# Nanobody variants against S-adenosylmethionine decarboxylase

Target, S-adenosylmethionine decarboxylase from a Gemmatimonadales bacterium: MDPAFNFHLHELTAISGARLADASGLSSVVVAAAGAVGMPPLGPPIVRGGPRGVVVVLLCRDGHIILHTLPDEGVCFVAVVARAPVDVDRGVQVISRGLARDGGRRGP

Starting nanobody (VHH): QWQLVESGGGLVQAGGSLRLSCTASGFTLSKYQAGWYRQTAGNEREWVAFILGGDTPLYADSVKGRFTISRDNAKNTVYLQMNSLKPEDTAVYYCATREKTGGEISSWGQGTPVTVSS

Backbone model:
């Protein structure tokens, strides 16, 4: 029996608090994950919160991606949910790699 | 008063091109994320393209490769270059802005109609 949804829910730990408070960087990582799994977005990422915690939601035609961060604890909840037969694990991997790295260059 | 004013819409044959412009007055556009939505009668507005933080463009799948969003901060204007137009692109096109941190759309333009004939 094939499930109606393909999903991966995961809690990442030991992530830099600065990374987890950076709403722009979190949005970029979510967009990259959606691209990697082939989930077309329905709009730009929706962002709520600030330095104490950030929620990023990307609504897609056949699913969604959610991050919810706790910078003081170094923790990020990740949900990649799809109705299509896409590799949601790849989406989680892109997010994990994106959050584990130093952010690189900042924009102006 | 804060306004977004679209221009450049019109009638074009399939395969043709149009360039839409949206000029902000009363506020500085570069302090916001900006982009385009479109709407056909009886339907909700559909996202088309946005410029995110760091001037990163993002496109709906239906227009990717055909449409290009850009911004000219000196003119306080965002553009949508629409190439290889299809009848399915027929809609009223709306300019929209939101805070750079994300969230709800904070301003809408009045819309500019685009008709693509077959």
């Amino acid at each position: 029996m094939d499930p109606a949804f393909n999903f991966h829910l995961h809690e990442l730990t030991a992530i830099s608090g600065a990374r987890l408070a950076d709403a722009s960087g979190l949005s970029s990582v979510v967009v990259a994950a959606a691209g990697a799994v082939g989930m077309p977005p329905l709009g730009p990422p929706i962002v709520r919160g600030g330095p104490r915690g950030v929620v990023v939601v990307l609504l897609c035609r056949d699913g969604h991606i959610i991050l919810h961060t706790l910078p003081d604890e170094g923790v990020c909840f990740v949900a990649v949910v799809a109705r299509a037969p896409v590799d949601v694990d790849r989406g989680v991997q892109v997010i994990s790699r994106g959050l584990a790295r130093d952010g690189g260059r900042r924009g102006p | 008063q804060w306004q977004l004013v679209e221009s450049g819409g019109g009638l074009v044959q399939a395969g043709g091109s149009l360039r839409l412009s949206c000029t902000a007055s009363g506020f500085t556009l570069s302090k916001y994320q900006a982009g385009w939505y479109r709407q056909t009668a009886g339907n909700e507005r559909e996202w088309v393209a946005f410029i995110l933080g760091g001037d990163t463009p993002l496109y709906a799948d239906s227009v990717k490769g055909r449409f290009t969003i850009s911004r000219d901060n000196a003119k306080n204007t965002v553009y949508l270059q629409m190439n290889s137009l299809k009848p399915e692109d027929t809609a009223v096109y709306y300019c929209a802005t939101r805070e750079k941190t994300g969230g709800e759309i904070s301003s809408w333009g009045q819309g500019t109609p685009v008709t693509v004939s077959s």

The site centres on a proline-rich target loop, Pro40 to Pro45, which leads into a strand at Ile46 and Val47. A target helix that includes Ala23 to Val31 lies nearby. In the starting binder, framework Trp47 lies across target residues Pro41 to Pro44, and framework Asp61 meets Pro40. From CDR2, Phe50, Leu52 and Leu58 rest against target Pro44, Pro45 and Pro41, respectively. From CDR3, Arg98 reaches the same loop and Glu104 pairs with target Arg48.

Every structure here is predicted, and every verdict on binding is computed from those structures, not measured. Numbering is sequential along each chain and follows no antibody scheme. Each trial makes one or more swaps in the baseline, the best design so far.

## CDR2 and CDR3 at the proline-rich loop

Trial 1 is p.Arg98Glu + p.Thr101Leu. Binder Arg98 lies against target Pro44 and hydrogen-bonds to the Pro45 backbone, while Thr101 grazes target Val47. The pair is likely a large setback. The variant cannot be placed reliably on the target. Glutamate cannot donate arginine's hydrogen bond, which may matter, but either swap could be responsible.

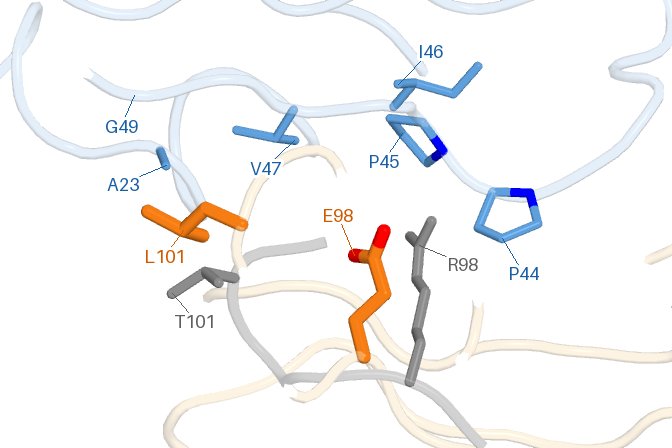
Close-up of p.Arg98Glu + p.Thr101Leu, with old side chains in gray, new ones in orange and target residues, including Pro44, Pro45 and Val47, in blue. In every panel, a dashed line is a polar contact in that particular model; a bond that most other predictions lack is treated as absent in the text.

Trial 2, p.Leu58Asn, changes the CDR2 leucine resting on target Pro41. The variant is predicted to be a far worse binder than the baseline. No dependable binding arrangement emerges. Asparagine is close to leucine in size, so its polar amide is probably a poor partner for the nonpolar proline ring.

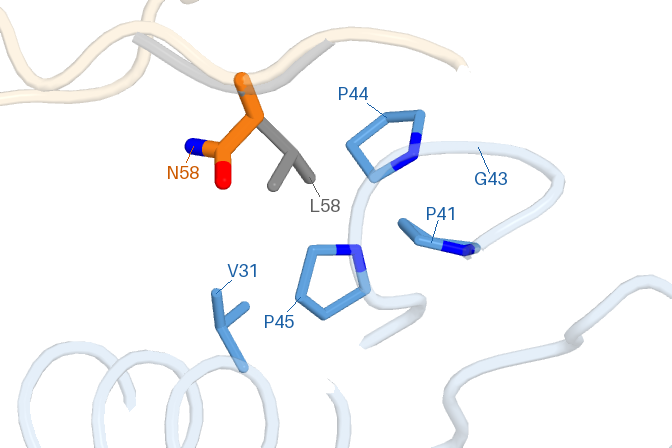
The p.Leu58Asn variant laid onto the baseline's pose, near target Val31, Pro41 and Pro44.

Trial 3, p.Leu58Tyr, offers target Pro41 an aromatic ring in place of the same leucine. With this swap, binding would probably be severely compromised. The binder's position becomes uncertain. Aromatic rings often stack well on proline, but this one may be too long or rigid for the space.

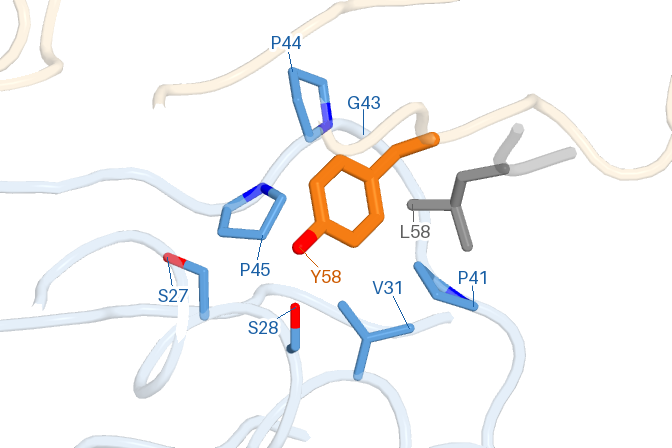
The p.Leu58Tyr swap, with target Ser27, Ser28, Val31 and Pro41 among the residues drawn.

Trial 4, p.Leu58Trp, replaces that leucine beside target Pro41 with the largest side chain. Predicted binding heads sharply downward. Again there is no trustworthy fit to inspect. Together, these swaps suggest that position 58 needs both nonpolar character and moderate size.

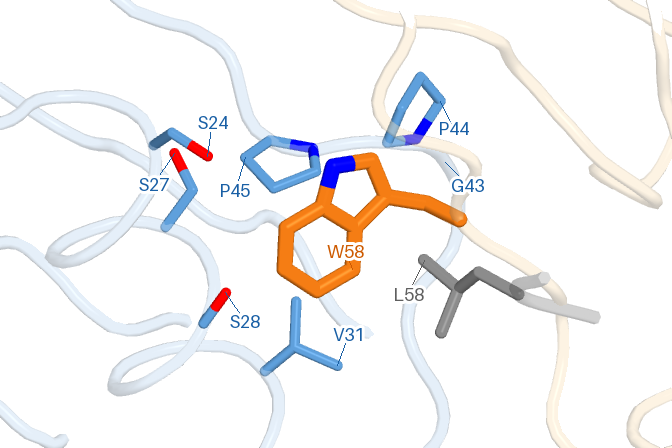
The p.Leu58Trp swap, shown with target residues including Val31, Gly43, Pro44 and Pro45.

Trial 5, p.Arg98Gln, changes only the arginine that meets target Pro44 and the Pro45 backbone. The binder's modelled hold loosens. Its new contacts cannot be assigned with confidence. Glutamine can donate hydrogen bonds, so arginine's longer reach or positive charge may be what is missing.

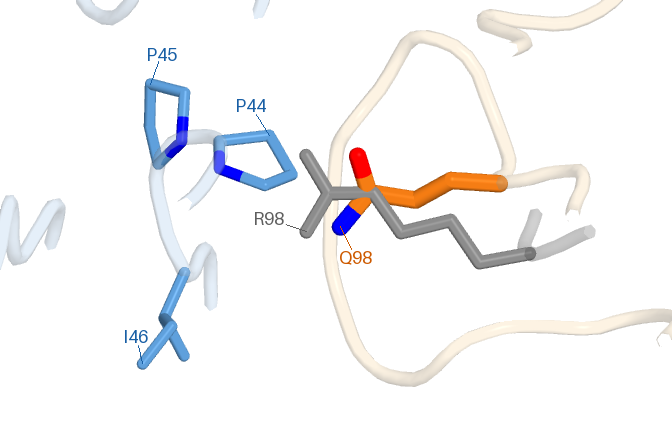
The p.Arg98Gln swap beside target Pro44, Pro45 and Ile46.

## CDR3 along the target strand

Trial 6, p.Gly103Ser, adds a small side chain where the binder brushes target Val47 and Arg48. Expected affinity is about unchanged. Ser103 settles against target Ile46. Elsewhere, binder Leu58 gains contact with target Val31, Thr101 closes on Val47, and Gly102 forms a backbone-to-backbone hydrogen bond with Val47. These added contacts bring no clear benefit, and the swap is not kept.

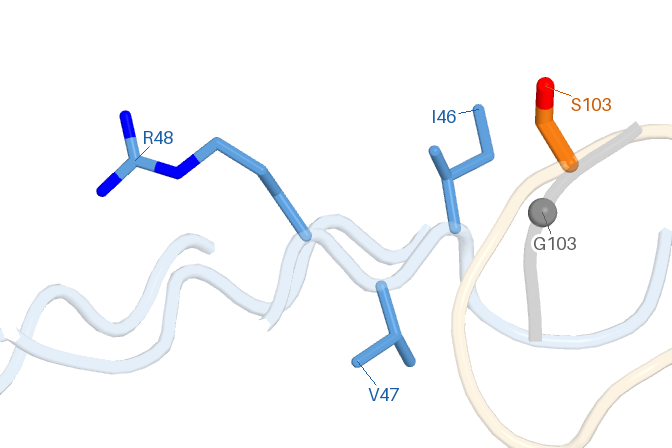
The p.Gly103Ser swap beside target Ile46, Val47 and Arg48.

Trial 7, p.Thr101Ile, alters the threonine in light contact with target Val47. It is likely a setback. The prediction gives no firm placement. Isoleucine keeps threonine's branching, so the lost hydroxyl or the extra bulk may be the cost.

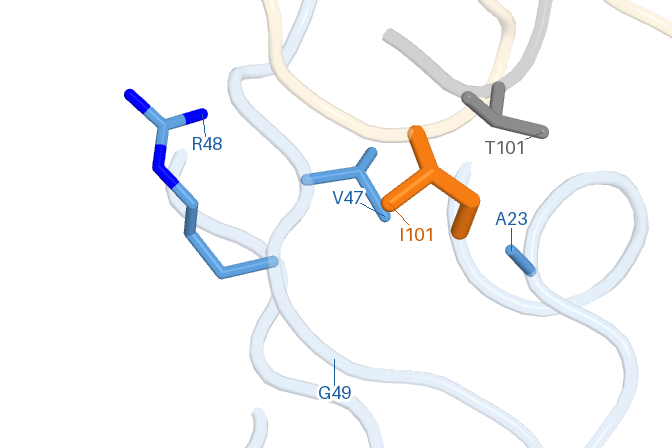
The p.Thr101Ile swap with target Ala23, Val47, Arg48 and Gly49.

Trial 8, p.Gly102Val, replaces a glycine that skims target Val47. In the model, the variant looks like a worse binder than the baseline. How it sits is unclear. A branched side chain may restrict a CDR3 backbone shape that glycine adopts easily.

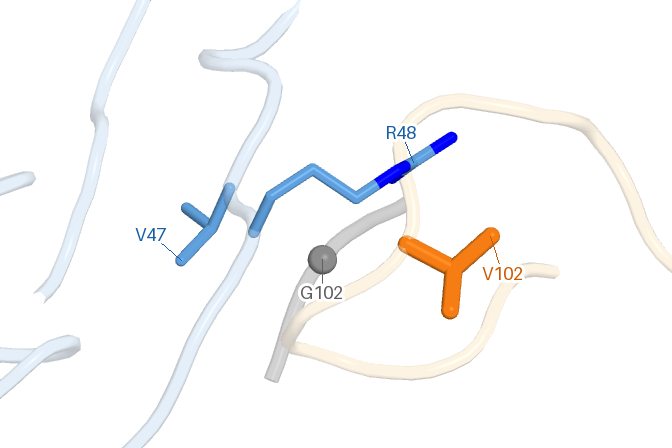
The p.Gly102Val variant laid onto the baseline's pose, beside target Val47 and Arg48.

Trial 9 is p.Arg98Leu + p.Glu104Gln. Binder Arg98 engages target Pro44 and Pro45, and Glu104 forms a salt bridge with target Arg48. With both swaps, binding would probably be badly compromised. No reliable complex results. Leucine's side chain cannot hydrogen-bond and glutamine cannot form a salt bridge, but the trial does not separate these possible costs.

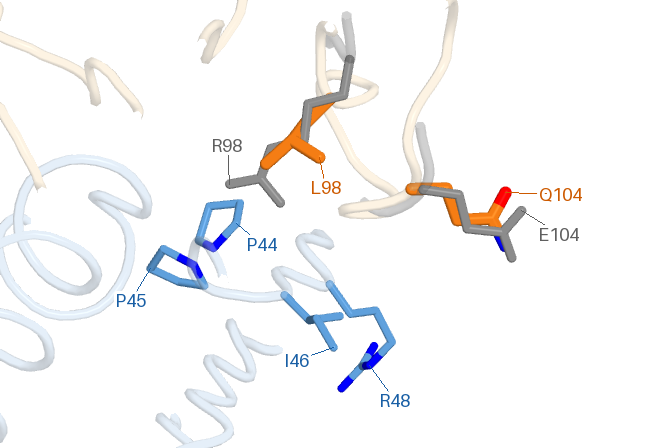
The p.Arg98Leu + p.Glu104Gln pair with target Pro44, Pro45, Ile46 and Arg48.

Trial 10, p.Arg98Gln + p.Lys100Pro, changes the arginine at target Pro44 and Pro45 together with a lysine that has no consistent target partner. The computed direction for binding is downward. The binder's placement is unresolved. The result resembles p.Arg98Gln alone, so the proline apparently offers no rescue. The starting design is still the baseline.

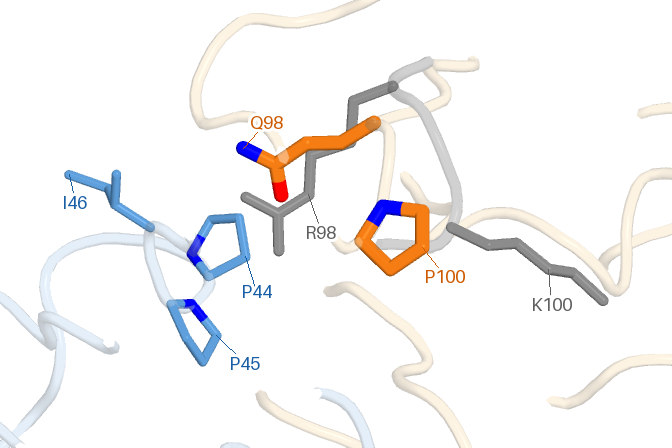
The p.Arg98Gln + p.Lys100Pro pair with target Pro44, Pro45 and Ile46.

## The CDRs around the target helix and strand

Trial 11, p.Pro57Thr, replaces a CDR2 proline that makes no lasting contact with the target. The predicted hold tightens, and this variant becomes the baseline. Thr57 itself only grazes target Val31, but its neighbours engage the helix: binder Thr56 hydrogen-bonds to target Ser28, and both Thr56 and Leu58 lean on Val31. Removing proline's backbone constraint may let this stretch settle closer.

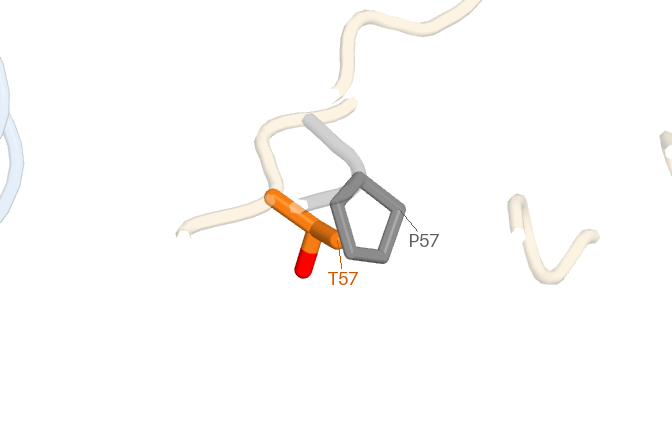
The p.Pro57Thr swap, with no target residue near enough to be drawn.

Trial 12, p.Leu58Val, shortens the leucine that now spans target Val31 and Pro41. Predicted affinity is reduced. Val58 keeps both partners and adds target Pro44, so the contacts alone do not explain the loss. Leucine's shape may fill this space better than the shorter, polar or aromatic alternatives.

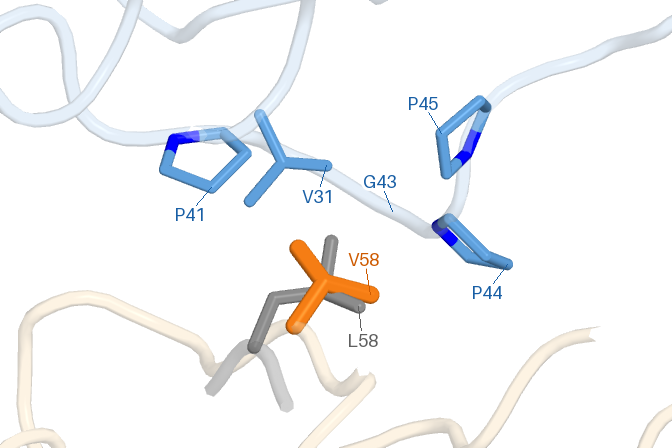
The p.Leu58Val swap near target Val31, Pro41 and Pro44.

Trial 13, p.Gly53Arg, changes a CDR2 glycine lying just within reach of target Ser24 and Ser28. It is likely a major setback. The variant finds no convincing position on the target. There is probably too little room against the helix for a long, charged side chain.

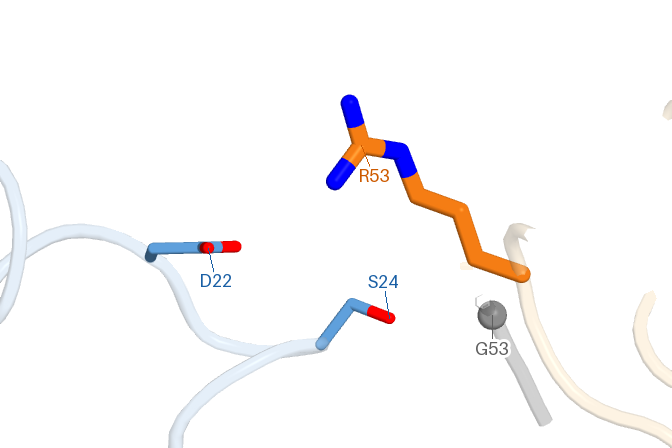
The p.Gly53Arg swap with target Asp22 and Ser24.

Trial 14 makes p.Lys100Pro alone, at a lysine that now brushes target Ser24. The variant looks, by prediction, like neither a better nor a worse binder, and it is not kept. Pro100 has no regular target contact, which suggests that the lysine's marginal one contributes little.

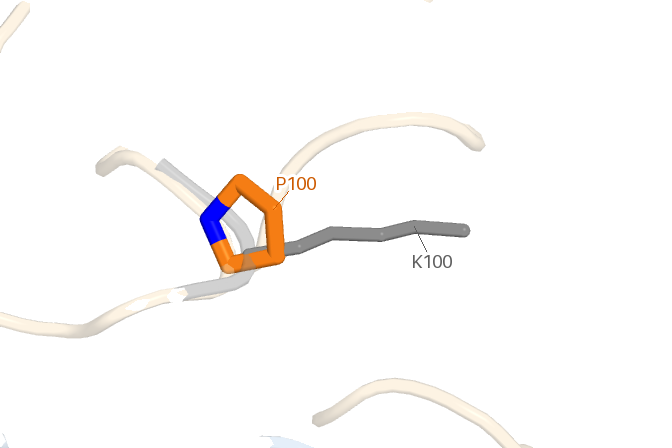
The p.Lys100Pro swap, with no target residue within drawing distance.

Trial 15, p.Gly102Trp, returns to the glycine that skims target Val47. With this swap, binding would probably be compromised. Trp102 makes a backbone-to-backbone hydrogen bond with Val47 and lies against target Arg48, so the contacts do not account for the decline. As with valine, losing glycine's flexibility may outweigh anything the side chain adds.

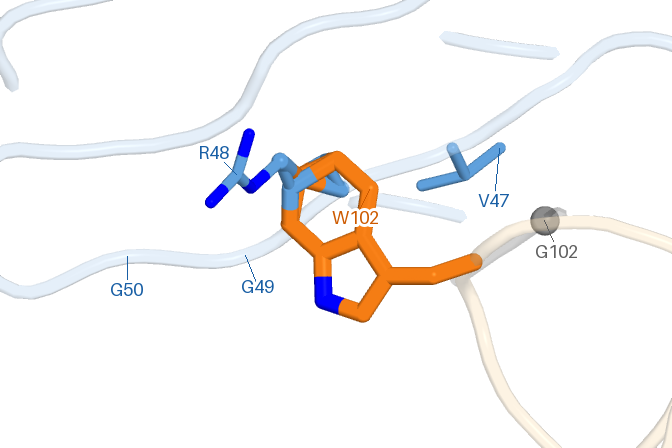
The p.Gly102Trp swap, with the old binder laid onto the new pose beside target Val47 to Gly50.

Trial 16, p.Thr57Arg, replaces the threonine at the edge of target Val31. Modelled binding moves downward. Arg57 makes the same faint contact, leaving the cause unclear. Since arginine also lacks proline's ring, backbone freedom is probably not all that matters here, and threonine's small, branched shape may help.

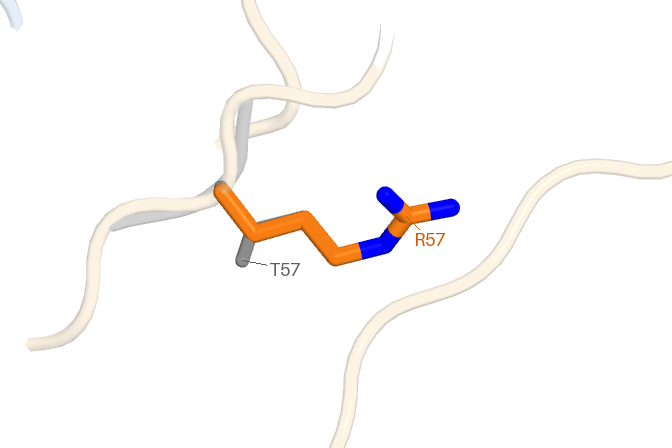
The p.Thr57Arg swap, with no target residue close enough to appear.

Trial 17, p.Gln33Phe, changes a CDR1 glutamine with no stable target contact. The binder's hold is expected to tighten, and the swap joins p.Pro57Thr in the baseline. Phe33 lies against target Ser24 and Ser27, and the binder's Gly53 backbone gains a hydrogen bond to target Ser28. In CDR3, Thr101 presses on target Val47 and Gly102 pairs with its backbone, while Arg98 loses its contact with target Pro44. The ring plausibly fills a gap at the helix and adjusts how the whole binder sits.

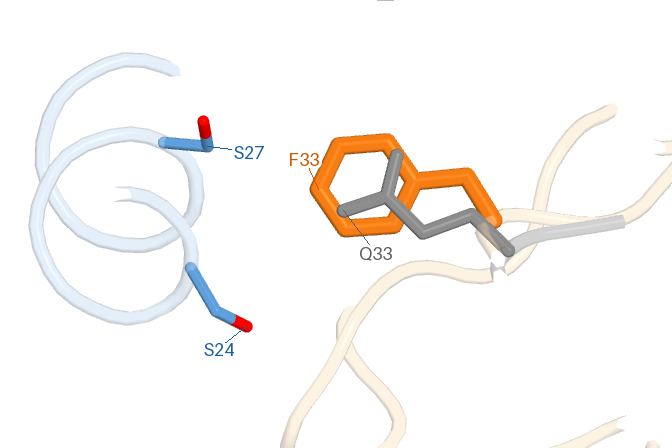
The p.Gln33Phe swap beside target Ser24 and Ser27.

## The target loop and its junction with the strand

Trial 18 is p.Tyr59Phe + p.Gly103Ser. Binder Tyr59 has a glancing contact with target Pro41, as Gly103 now does with target Ile46. Computed affinity is improved, and both swaps enter the baseline. Phe59 still only grazes Pro41, whereas Ser103 fits against Ile46. The serine may help now that its neighbours engage the strand, but it is neutral alone in trial 6, and p.Tyr59Phe has no separate test, so neither can take the credit.

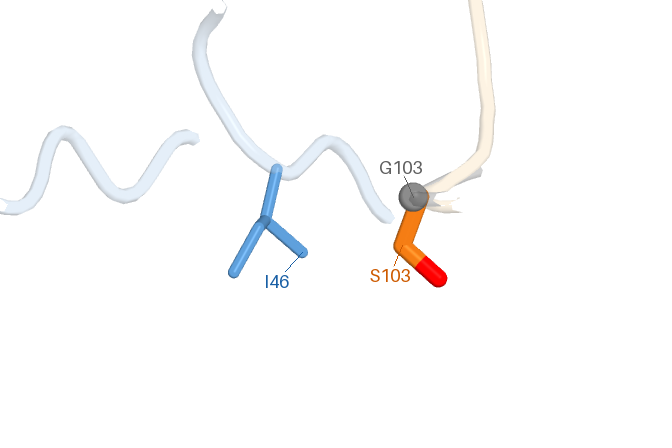
The p.Gly103Ser swap of this pair, beside target Ile46.

Trial 19, p.Arg98Phe, replaces the arginine that still hydrogen-bonds to the backbone of target Pro45. It is likely a large setback. No well-defined complex is predicted. A phenyl ring cannot supply that bond, and as with the other replacements here, the loss of a long, positively charged donor is a plausible cause.

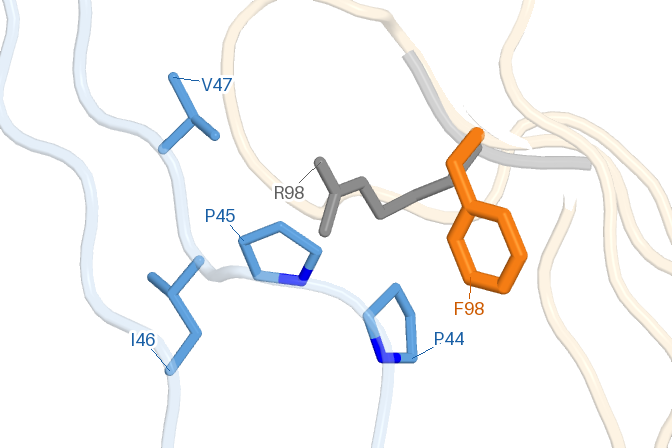
The p.Arg98Phe variant laid onto the baseline's pose, with target Pro44 to Val47.

## The whole interface

The best design overall comes from trial 18 and carries p.Gln33Phe + p.Pro57Thr + p.Tyr59Phe + p.Gly103Ser. Its predicted binding is far better than that of the starting design, although confidence in the modelled interface is only moderate.

Final nanobody: QWQLVESGGGLVQAGGSLRLSCTASGFTLSKYFAGWYRQTAGNEREWVAFILGGDTTLFADSVKGRFTISRDNAKNTVYLQMNSLKPEDTAVYYCATREKTGSEISSWGQGTPVTVSS

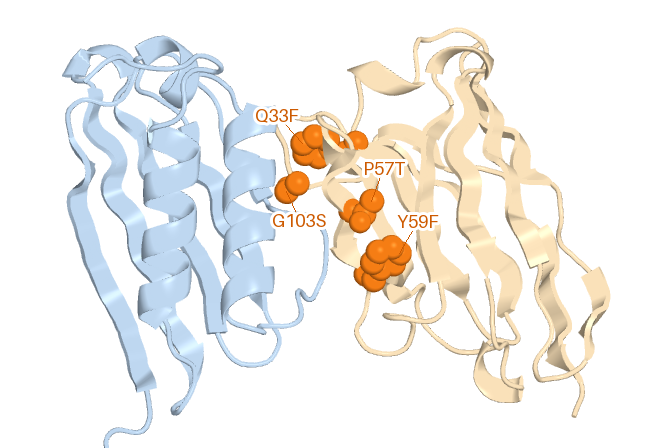
The whole final complex, with the target in pale blue, the binder in pale orange and the side chains that differ from the start as orange spheres.

The predictions favor a binder that covers the proline-rich loop with nonpolar side chains while also reaching the helix and strand. Binder Trp47, Phe50 and Leu52 provide much of that cover, and Asp61 meets target Pro40 and forms a salt bridge with target Arg61, though no trial varies these positions. Leucine is the preferred residue at binder position 58, between target Val31 and Pro41. Arginine is preferred at 98, where it bonds to the target's Pro45 backbone.

At the helix, the predictions favor a binder with phenylalanine at 33, glycine at 53 and threonine at 57, with Gly53 and Thr56 hydrogen-bonding to target Ser28. Along the strand they favor small residues: binder Thr101 and Gly102 at target Val47, and Ser103 at Ile46, the last showing a benefit only in combination with Phe59. Position 100 tolerates lysine or proline.

The changes they disfavor are replacing Arg98, putting a polar, shorter or aromatic residue at 58, proline or arginine at 57, and added bulk at 53, 101 or 102. Extra contacts alone are a poor guide at this site, since a variant can gain them with no gain in predicted binding.